Reshaping a nanobody against a plasmid stabilization protein

The surface this nanobody covers is mostly helical, with a strand from the target's N-terminus at one edge and a loop at another. It belongs to a plasmid stabilization protein from Phyllobacteriaceae, and it mixes hydrophobic side chains with charges of both signs. All structures and outcomes here are computed, so each verdict reflects a predicted interface and no measured affinity.

Target sequence: MKIRLTKAAIRDLREAQTHIAADSEEAARQLVLRLDRAITLPGEKPTIGRPTSEKAIREWSVPGLPFLIPYRIADDAVEIIRLFHTSRMRPPHWL

Starting nanobody: QVQLQESGGGLVQAGGSLRLSCAASGITFNIPALAWYRQTPGKQRERIAIINIISNTYYVDSVKGRFTISRDDAKNTMYLQMNSLIPEDTAVYYCNLIRFGYEGDEEFWGRGTQVTVSS

This is the structural model for those sequences.
């Protein structure tokens, strides 16, 4: 399925990739590819995440990275809602 | 099937410019990241530029400020604008596309285009 990122998800991804670049240039390049992979996989497998209490929202805990990706299927696309760092306090609702 | 075609290579004087293009065909999936690589004889292929799904760009130090990667998803085409060329930029340039898959990734390569920068 095609993916669509919310404005918040785009901001989350940009922030994550900017922070990585500040720490090490080579490590930043490798992690860019891992984050891009994580953002796109729900489009390849929409069932990859677990269901949540919010109807139609699934969450995917990204293996090997401290990120959680809430997403939903809307209008024949997968909408990526956030790239959420698991060190932060989880909000009561994604939308 | 996925095919990548580079164009825009050739011979150019030092200080000159070239614009490389990479057209992708057979795309039925989301294109997450695109890259340019180059290879000189006797060296390993080097990734010099990446553009990701939100069009963030990353460059190796040797090309920063001189090269600009861009993408046009409506045309499934990636570009490399190469300015202020120096003889050390002489190489075969390859475009690269990665399809991320749940059970494994697929990598696709163009055939390469020669760039020759004369002093």
């Amino acid at each position: 399925m095609k993916i669509r990122l919310t404005k918040a998800a785009i901001r989350d991804l940009r922030e994550a990739q900017t922070h990585i670049a500040a720490d090490s240039e080579e490590a930043a390049r490798q992690l860019v590819l891992r984050l891009d992979r994580a953002i796109t996989l729900p489009g390849e497998k929409p069932t990859i995440g677990r269901p949540t209490s919010e109807k139609a929202i699934r969450e995917w805990s990204v293996p090997g990275l401290p990120f959680l990706i809430p997403y939903r299927i809307a209008d024949d696309a997968v909408e990526i809602i956030r790239l959420f760092h698991t060190s932060r306090m989880r909000p009561p609702h994604w939308l | 099937q996925v095919q990548l075609q580079e164009s825009g290579g050739g011979l150019v004087q030092a200080g000159g410019s070239l614009r490389l293009s990479c057209a992708a065909s057979g795309i039925t999936f989301n294109i997450p990241a695109l890259a340019w690589y180059r290879q000189t004889p006797g060296k390993q292929r080097e990734r010099i530029a990446i553009i990701n799904i939100i069009s963030n760009t990353y460059y190796v130090d040797s090309v920063k400020g001189r090269f600009t990667i861009s993408r046009d998803d409506a045309k499934n085409t990636m570009y490399l604008q190469m300015n202020s060329l120096i003889p050390e930029d002489t190489a075969v340039y390859y475009c690269n596309l990665i399809r991320f898959g749940y059970e494994g990734d697929e990598e696709f390569w163009g055939r390469g285009t020669q760039v020759t920068v004369s002093s």

Residues are numbered sequentially along each chain, without an antibody numbering scheme. Every mutation is in the nanobody, and each mutant is built on and compared with the incumbent, the best design so far.

What does Tyr58Ile do in CDR2? Prediction: the ranking is essentially unchanged, and the starting design stays. Tyrosine rests against target Val32, and isoleucine keeps that contact while also reaching Arg29. A branched aliphatic side chain seems an adequate substitute for the ring here.

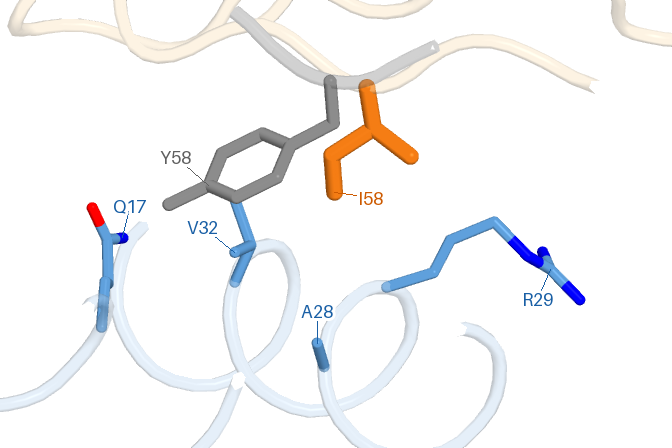
Tyr58Ile near target Arg29 and Val32, with the old side chain in gray, the new one in orange and target residues in blue. The close-ups each come from a single predicted structure, whose polar contacts are dashed; the text follows the consensus of the predictions, so the two can differ.

How does Tyr58Phe fare together with Gly101Arg in CDR3? Prediction: the pair is expected to enhance affinity and becomes the incumbent. Phe58 touches target Arg29 as well as Val32. Arg101 keeps glycine's backbone hydrogen bond to target Arg37 and adds a salt bridge with Glu44. The new charge pair is a plausible explanation, though this mutant cannot separate the two mutations.

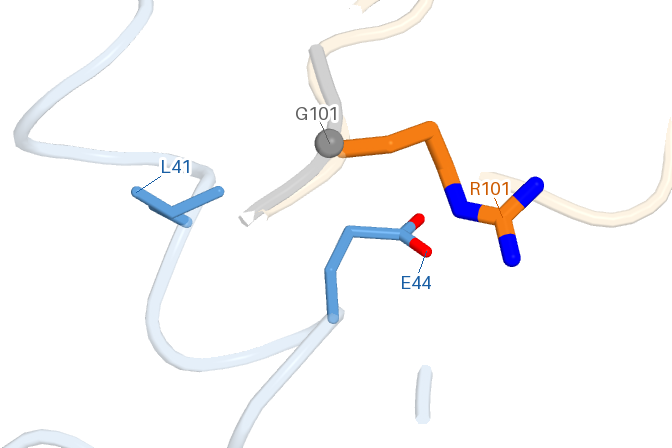
Gly101Arg beside target Leu41 and Glu44.

What happens with Ile54Pro in CDR2? Prediction: a large loss. Isoleucine lies across target Ile10, Leu13 and Arg14, whereas proline reaches only Ile10. Nearby, the nanobody's Asn52 loses its hydrogen bond to target Gln17. Proline probably covers too little of this helix, and its constrained backbone may also distort the loop.

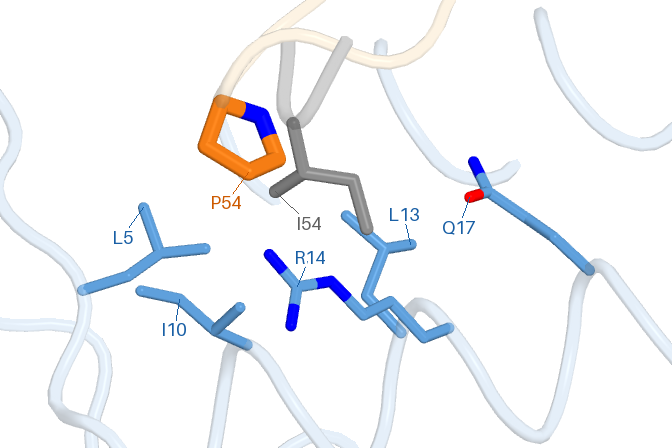
Ile54Pro with target Ile10, Leu13, Arg14 and Gln17.

What about Asn52Gln in CDR2 with Phe100Tyr in CDR3? Prediction: this mutant ranks worse. Asn52 hydrogen bonds to both target Gln17 and Asp36. The longer glutamine keeps Asp36 but trades Gln17 for the backbone of Val32, while the nanobody's Ile50 and Ile54 lose contacts. Tyr100 meets target Asp36 and Arg37 just as phenylalanine does, so suspicion falls on position 52, without proof.

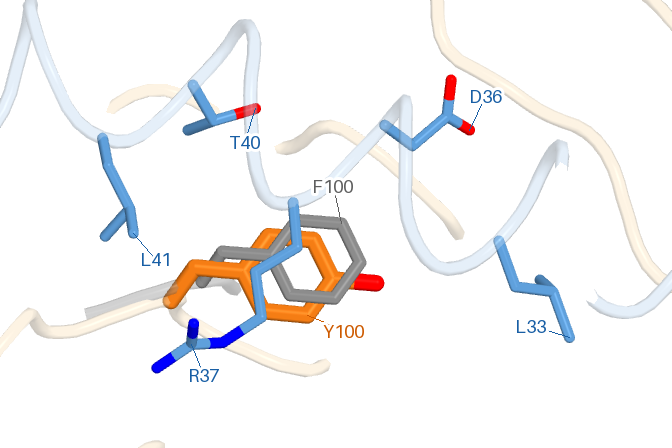
Phe100Tyr near target Asp36 and Arg37.

Where does Asn30Arg in CDR1, combined with Arg101Glu, leave the design? Prediction: it comes out behind. Arg30 still touches target Ile3 but lacks asparagine's hydrogen bond to that residue's backbone. Glu101 replaces the salt bridge to target Glu44 with two negative charges side by side. Repulsion is a likely cost, although either mutation could contribute.

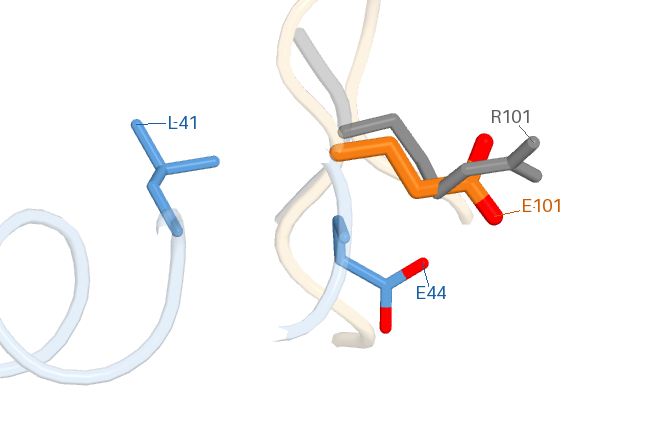
Arg101Glu beside target Leu41 and Glu44.

What is the effect of Asn30Trp? Prediction: it is expected to reduce affinity. Tryptophan spreads over target Ile3 and Leu5 but gives up the hydrogen bond to the Ile3 backbone, and the nanobody's framework Arg47 loses a salt bridge with target Glu26. The bulky ring may shift how the nanobody sits, outweighing the extra hydrophobic contact.

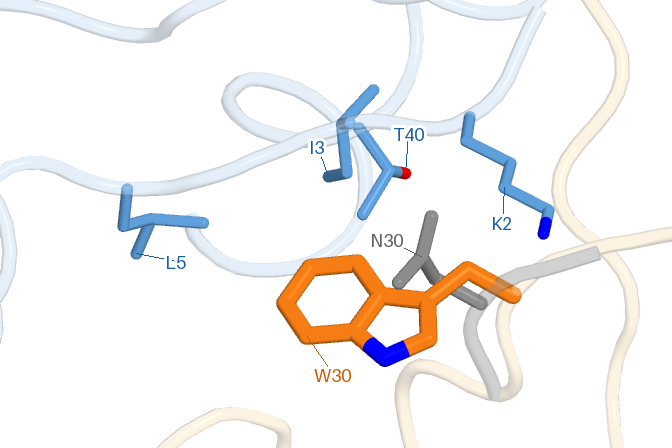
Asn30Trp near target Lys2, Ile3 and Leu5.

And Asn30Asp at the same position? Prediction: it ranks level with the incumbent, which stays. Aspartate makes no lasting contact with the target, while the nanobody's Asp105 settles against target Arg37. Asparagine's hold on Ile3 therefore looks dispensable, which suggests that tryptophan's problem is its size more than the missing hydrogen bond.

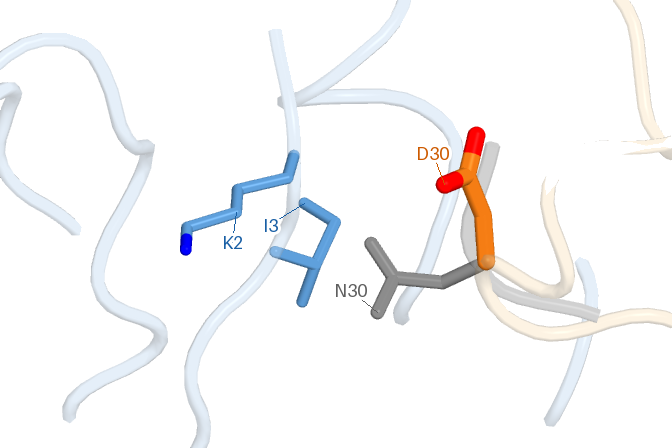
Asn30Asp near target Lys2 and Ile3.

How does CDR3 respond to Tyr102Pro? Prediction: no clear change, so the tyrosine is kept. Its ring lies against target Lys45 and Ile48, while the compact proline meets Leu41, Glu44 and Lys45. One set of close contacts apparently substitutes for the other, and an aromatic ring does not seem essential.

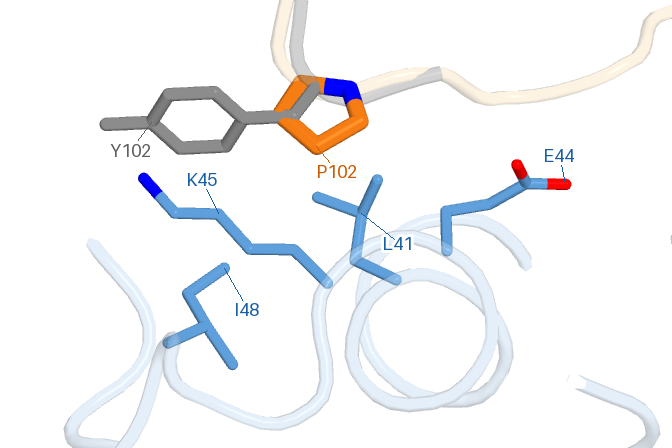
Tyr102Pro among target Leu41, Glu44, Lys45 and Ile48.

What comes of pairing Asn52Asp with Tyr102Arg? Prediction: the mutant underperforms in silico. Asp52 keeps the hydrogen bond to target Gln17 but loses the one to Asp36, which it now faces with a like charge. Arg102 only grazes the target, in a region that already carries positive Arg37 and Lys45. The nanobody's Arg101 also loses its salt bridge to Glu44. Both mutations look electrostatically awkward, and the blame cannot be divided.

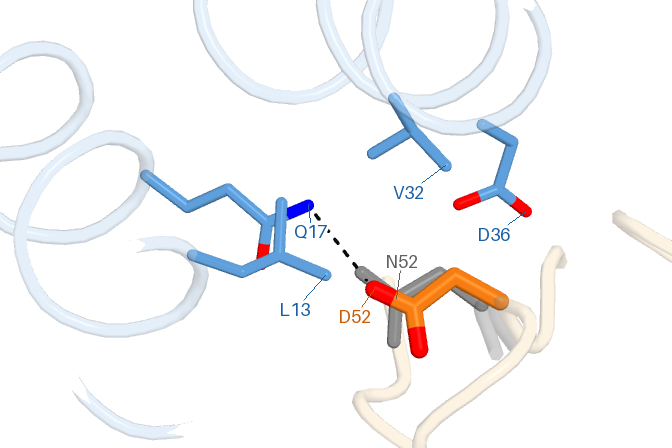
Asn52Asp among target Gln17, Val32 and Asp36.

How does Asn56Ser in CDR2 do alongside Phe100Tyr? Prediction: the pair comes out ahead, and both mutations are carried forward. Asn56 hydrogen bonds to target Arg14 and Gln17, and serine retains only Gln17. Tyr100 covers the same target residues as phenylalanine, Asp36 and Arg37. These contacts do not explain the gain. It does show that Tyr100 can belong to a better-ranked design, adding to the suspicion around Asn52Gln.

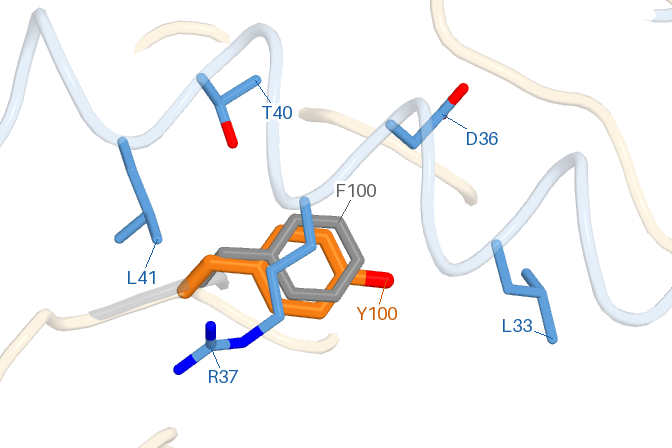
Phe100Tyr with target Leu33, Asp36, Arg37 and Thr40.

What if Phe58Tyr restores the original residue? Prediction: effectively a tie, and Phe58 remains. Both rings contact target Arg29 and Val32, so the hydroxyl seems to matter little in this setting. That hints that Gly101Arg supplied the earlier gain, though the surrounding sequence has since changed.

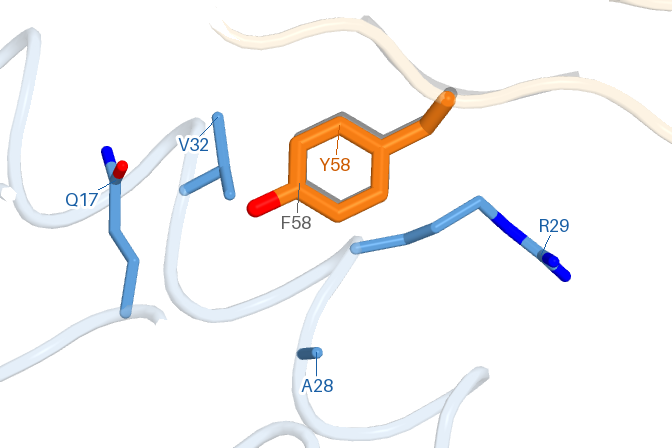
Phe58Tyr near target Ala28, Arg29 and Val32.

What does Ser56Arg bring to CDR2? Prediction: it outperforms the incumbent in silico and takes its place. Serine's hydrogen bond to target Gln17 gives way to one between arginine and the Gln17 backbone. The nanobody's Ile54 exchanges target Ile10 for Gln17, and Phe58 extends its contact to Glu25 and Ala28. Arginine forms no salt bridge, so the benefit may come from its long reach and a snugger seating of the loop.

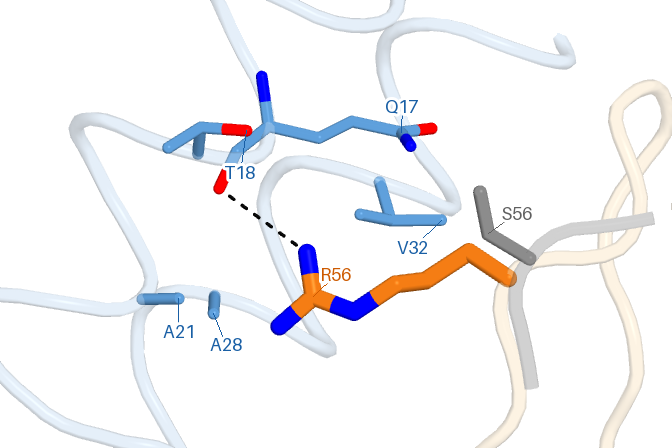
Ser56Arg near target Gln17, Thr18 and Ala21.

How does Ile53Phe, also in CDR2, compare? Prediction: it ranks worse. Ile53 sits against target Asp36 and hydrogen bonds to it through its own backbone. Phenylalanine reaches further, to Leu5, Leu13 and Ile39, but that bond disappears. The nanobody's Asn52 loses its bond to Gln17, and Ile54 withdraws from Arg14 and Gln17. The larger ring appears to gain contacts at its neighbors' expense.

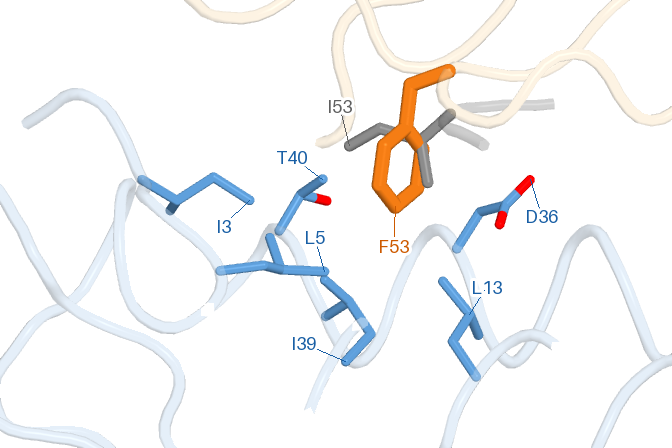
Ile53Phe among target Leu5, Leu13, Asp36 and Ile39.

What does Phe58Tyr do now that Arg56 is present? Prediction: a loss this time. Phenylalanine spans target Glu25, Ala28, Arg29 and Val32, while tyrosine keeps only Arg29 and Val32. The nanobody's Ile50 also parts from target Leu33. The hydroxyl may be harder to accommodate in this closer arrangement, a reminder that the same mutation can behave differently when nearby residues change.

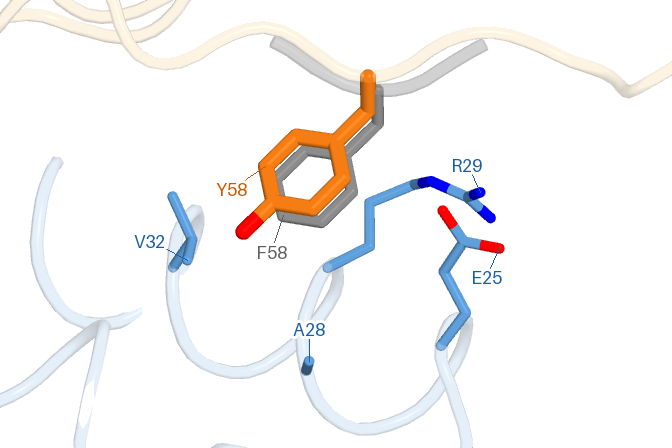
Phe58Tyr beside target Glu25, Ala28, Arg29 and Val32.

What follows from Ile31His in CDR1? Prediction: the mutant falls behind. Isoleucine has no persistent contact with the target, whereas histidine hydrogen bonds to the Ile3 backbone and touches Ile3 and Thr40. Despite these and other added contacts, the nanobody's Arg99 loses its salt bridge to target Glu44, which may be the more valuable interaction.

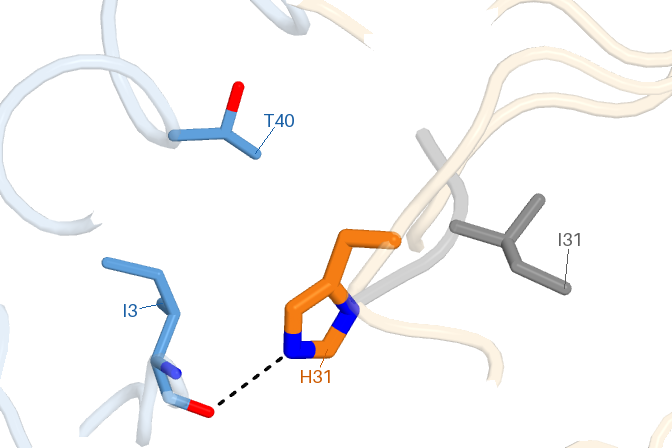
Ile31His near target Ile3 and Thr40.

How do Asn52Asp and Ile53Phe behave together? Prediction: they are expected to reduce affinity sharply. Asp52 loses the hydrogen bonds to target Gln17 and Asp36 and puts its negative charge near Asp36. Phe53 keeps the backbone bond to Asp36 and touches Ile3, Leu5, Ile39 and Thr40, but the nanobody's Ile54 and Arg56 both let go of Gln17. The drop exceeds that for Ile53Phe alone, so the aspartate probably adds a penalty. In both Phe53 mutants, CDR2 loosens its hold on Gln17.

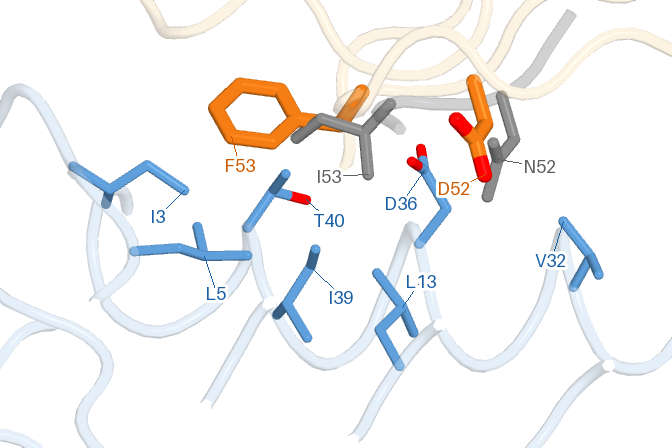
Ile53Phe and Asn52Asp with target Leu5, Val32, Asp36 and Ile39.

What results from Phe29Ser in CDR1 plus Ser55Gly in CDR2? Prediction: the pair underperforms. Position 29 only brushes the target around Lys2 and Glu44 with either side chain, and position 55 has no stable contact before or after. Direct contacts thus explain little. The nanobody's Arg99 again loses its salt bridge to Glu44, perhaps because the mutations alter the support or flexibility of the loops.

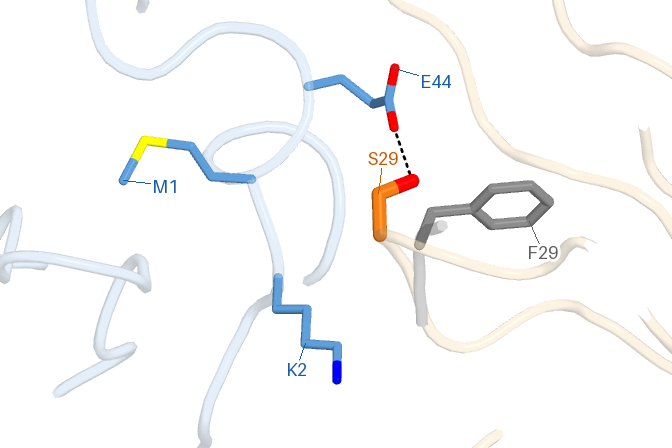
Phe29Ser near target Met1, Lys2 and Glu44.

The best design overall is the Ser56Arg mutant, which differs from the start by Asn56Arg, Tyr58Phe, Phe100Tyr and Gly101Arg. It ranks far better than the starting nanobody, and its interface is predicted with confidence.

Final nanobody: QVQLQESGGGLVQAGGSLRLSCAASGITFNIPALAWYRQTPGKQRERIAIINIISRTFYVDSVKGRFTISRDDAKNTMYLQMNSLIPEDTAVYYCNLIRYRYEGDEEFWGRGTQVTVSS

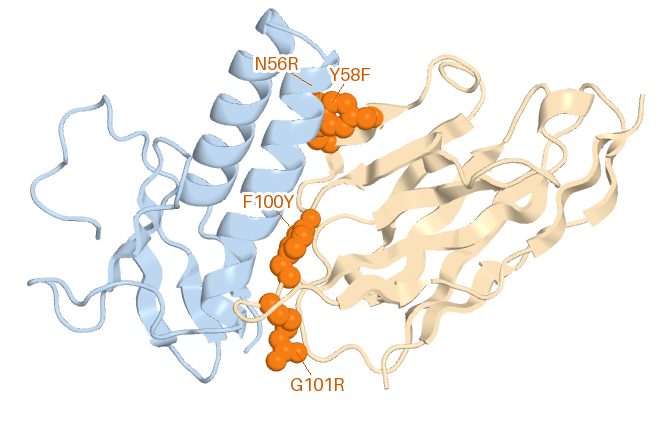
The final complex, with the target in pale blue, the nanobody in pale orange and side chains that differ from the start as orange spheres.

The predictions favor a binder whose CDR2 fits closely against the target's helices. At nanobody position 52 they favor asparagine, short and neutral, bridging target Gln17 and Asp36. Isoleucine suits position 53, next to Asp36, and position 54, over Leu13 and Arg14. Arginine at 56 reaches the Gln17 backbone, and with it in place, phenylalanine is preferred at 58 to cover the patch from Glu25 to Val32.

In CDR3, the favored pattern is complementary charge: arginines at 99 and 101 for target Glu44, and aspartate at 105 for target Arg37. An aromatic ring at 100 lies over Asp36 and Arg37, while position 102 accepts tyrosine or proline.

The predictions argue against proline at 54, bulky rings at 30 and 53, and histidine at 31. Acidic residues facing target Asp36 or Glu44 also look best avoided, as does lengthening Asn52, though these were tested only alongside other mutations. Extra contacts near the target's N-terminal strand do not pay off in these mutants, and the better-ranked designs preserve the interactions with Gln17, Asp36 and Glu44.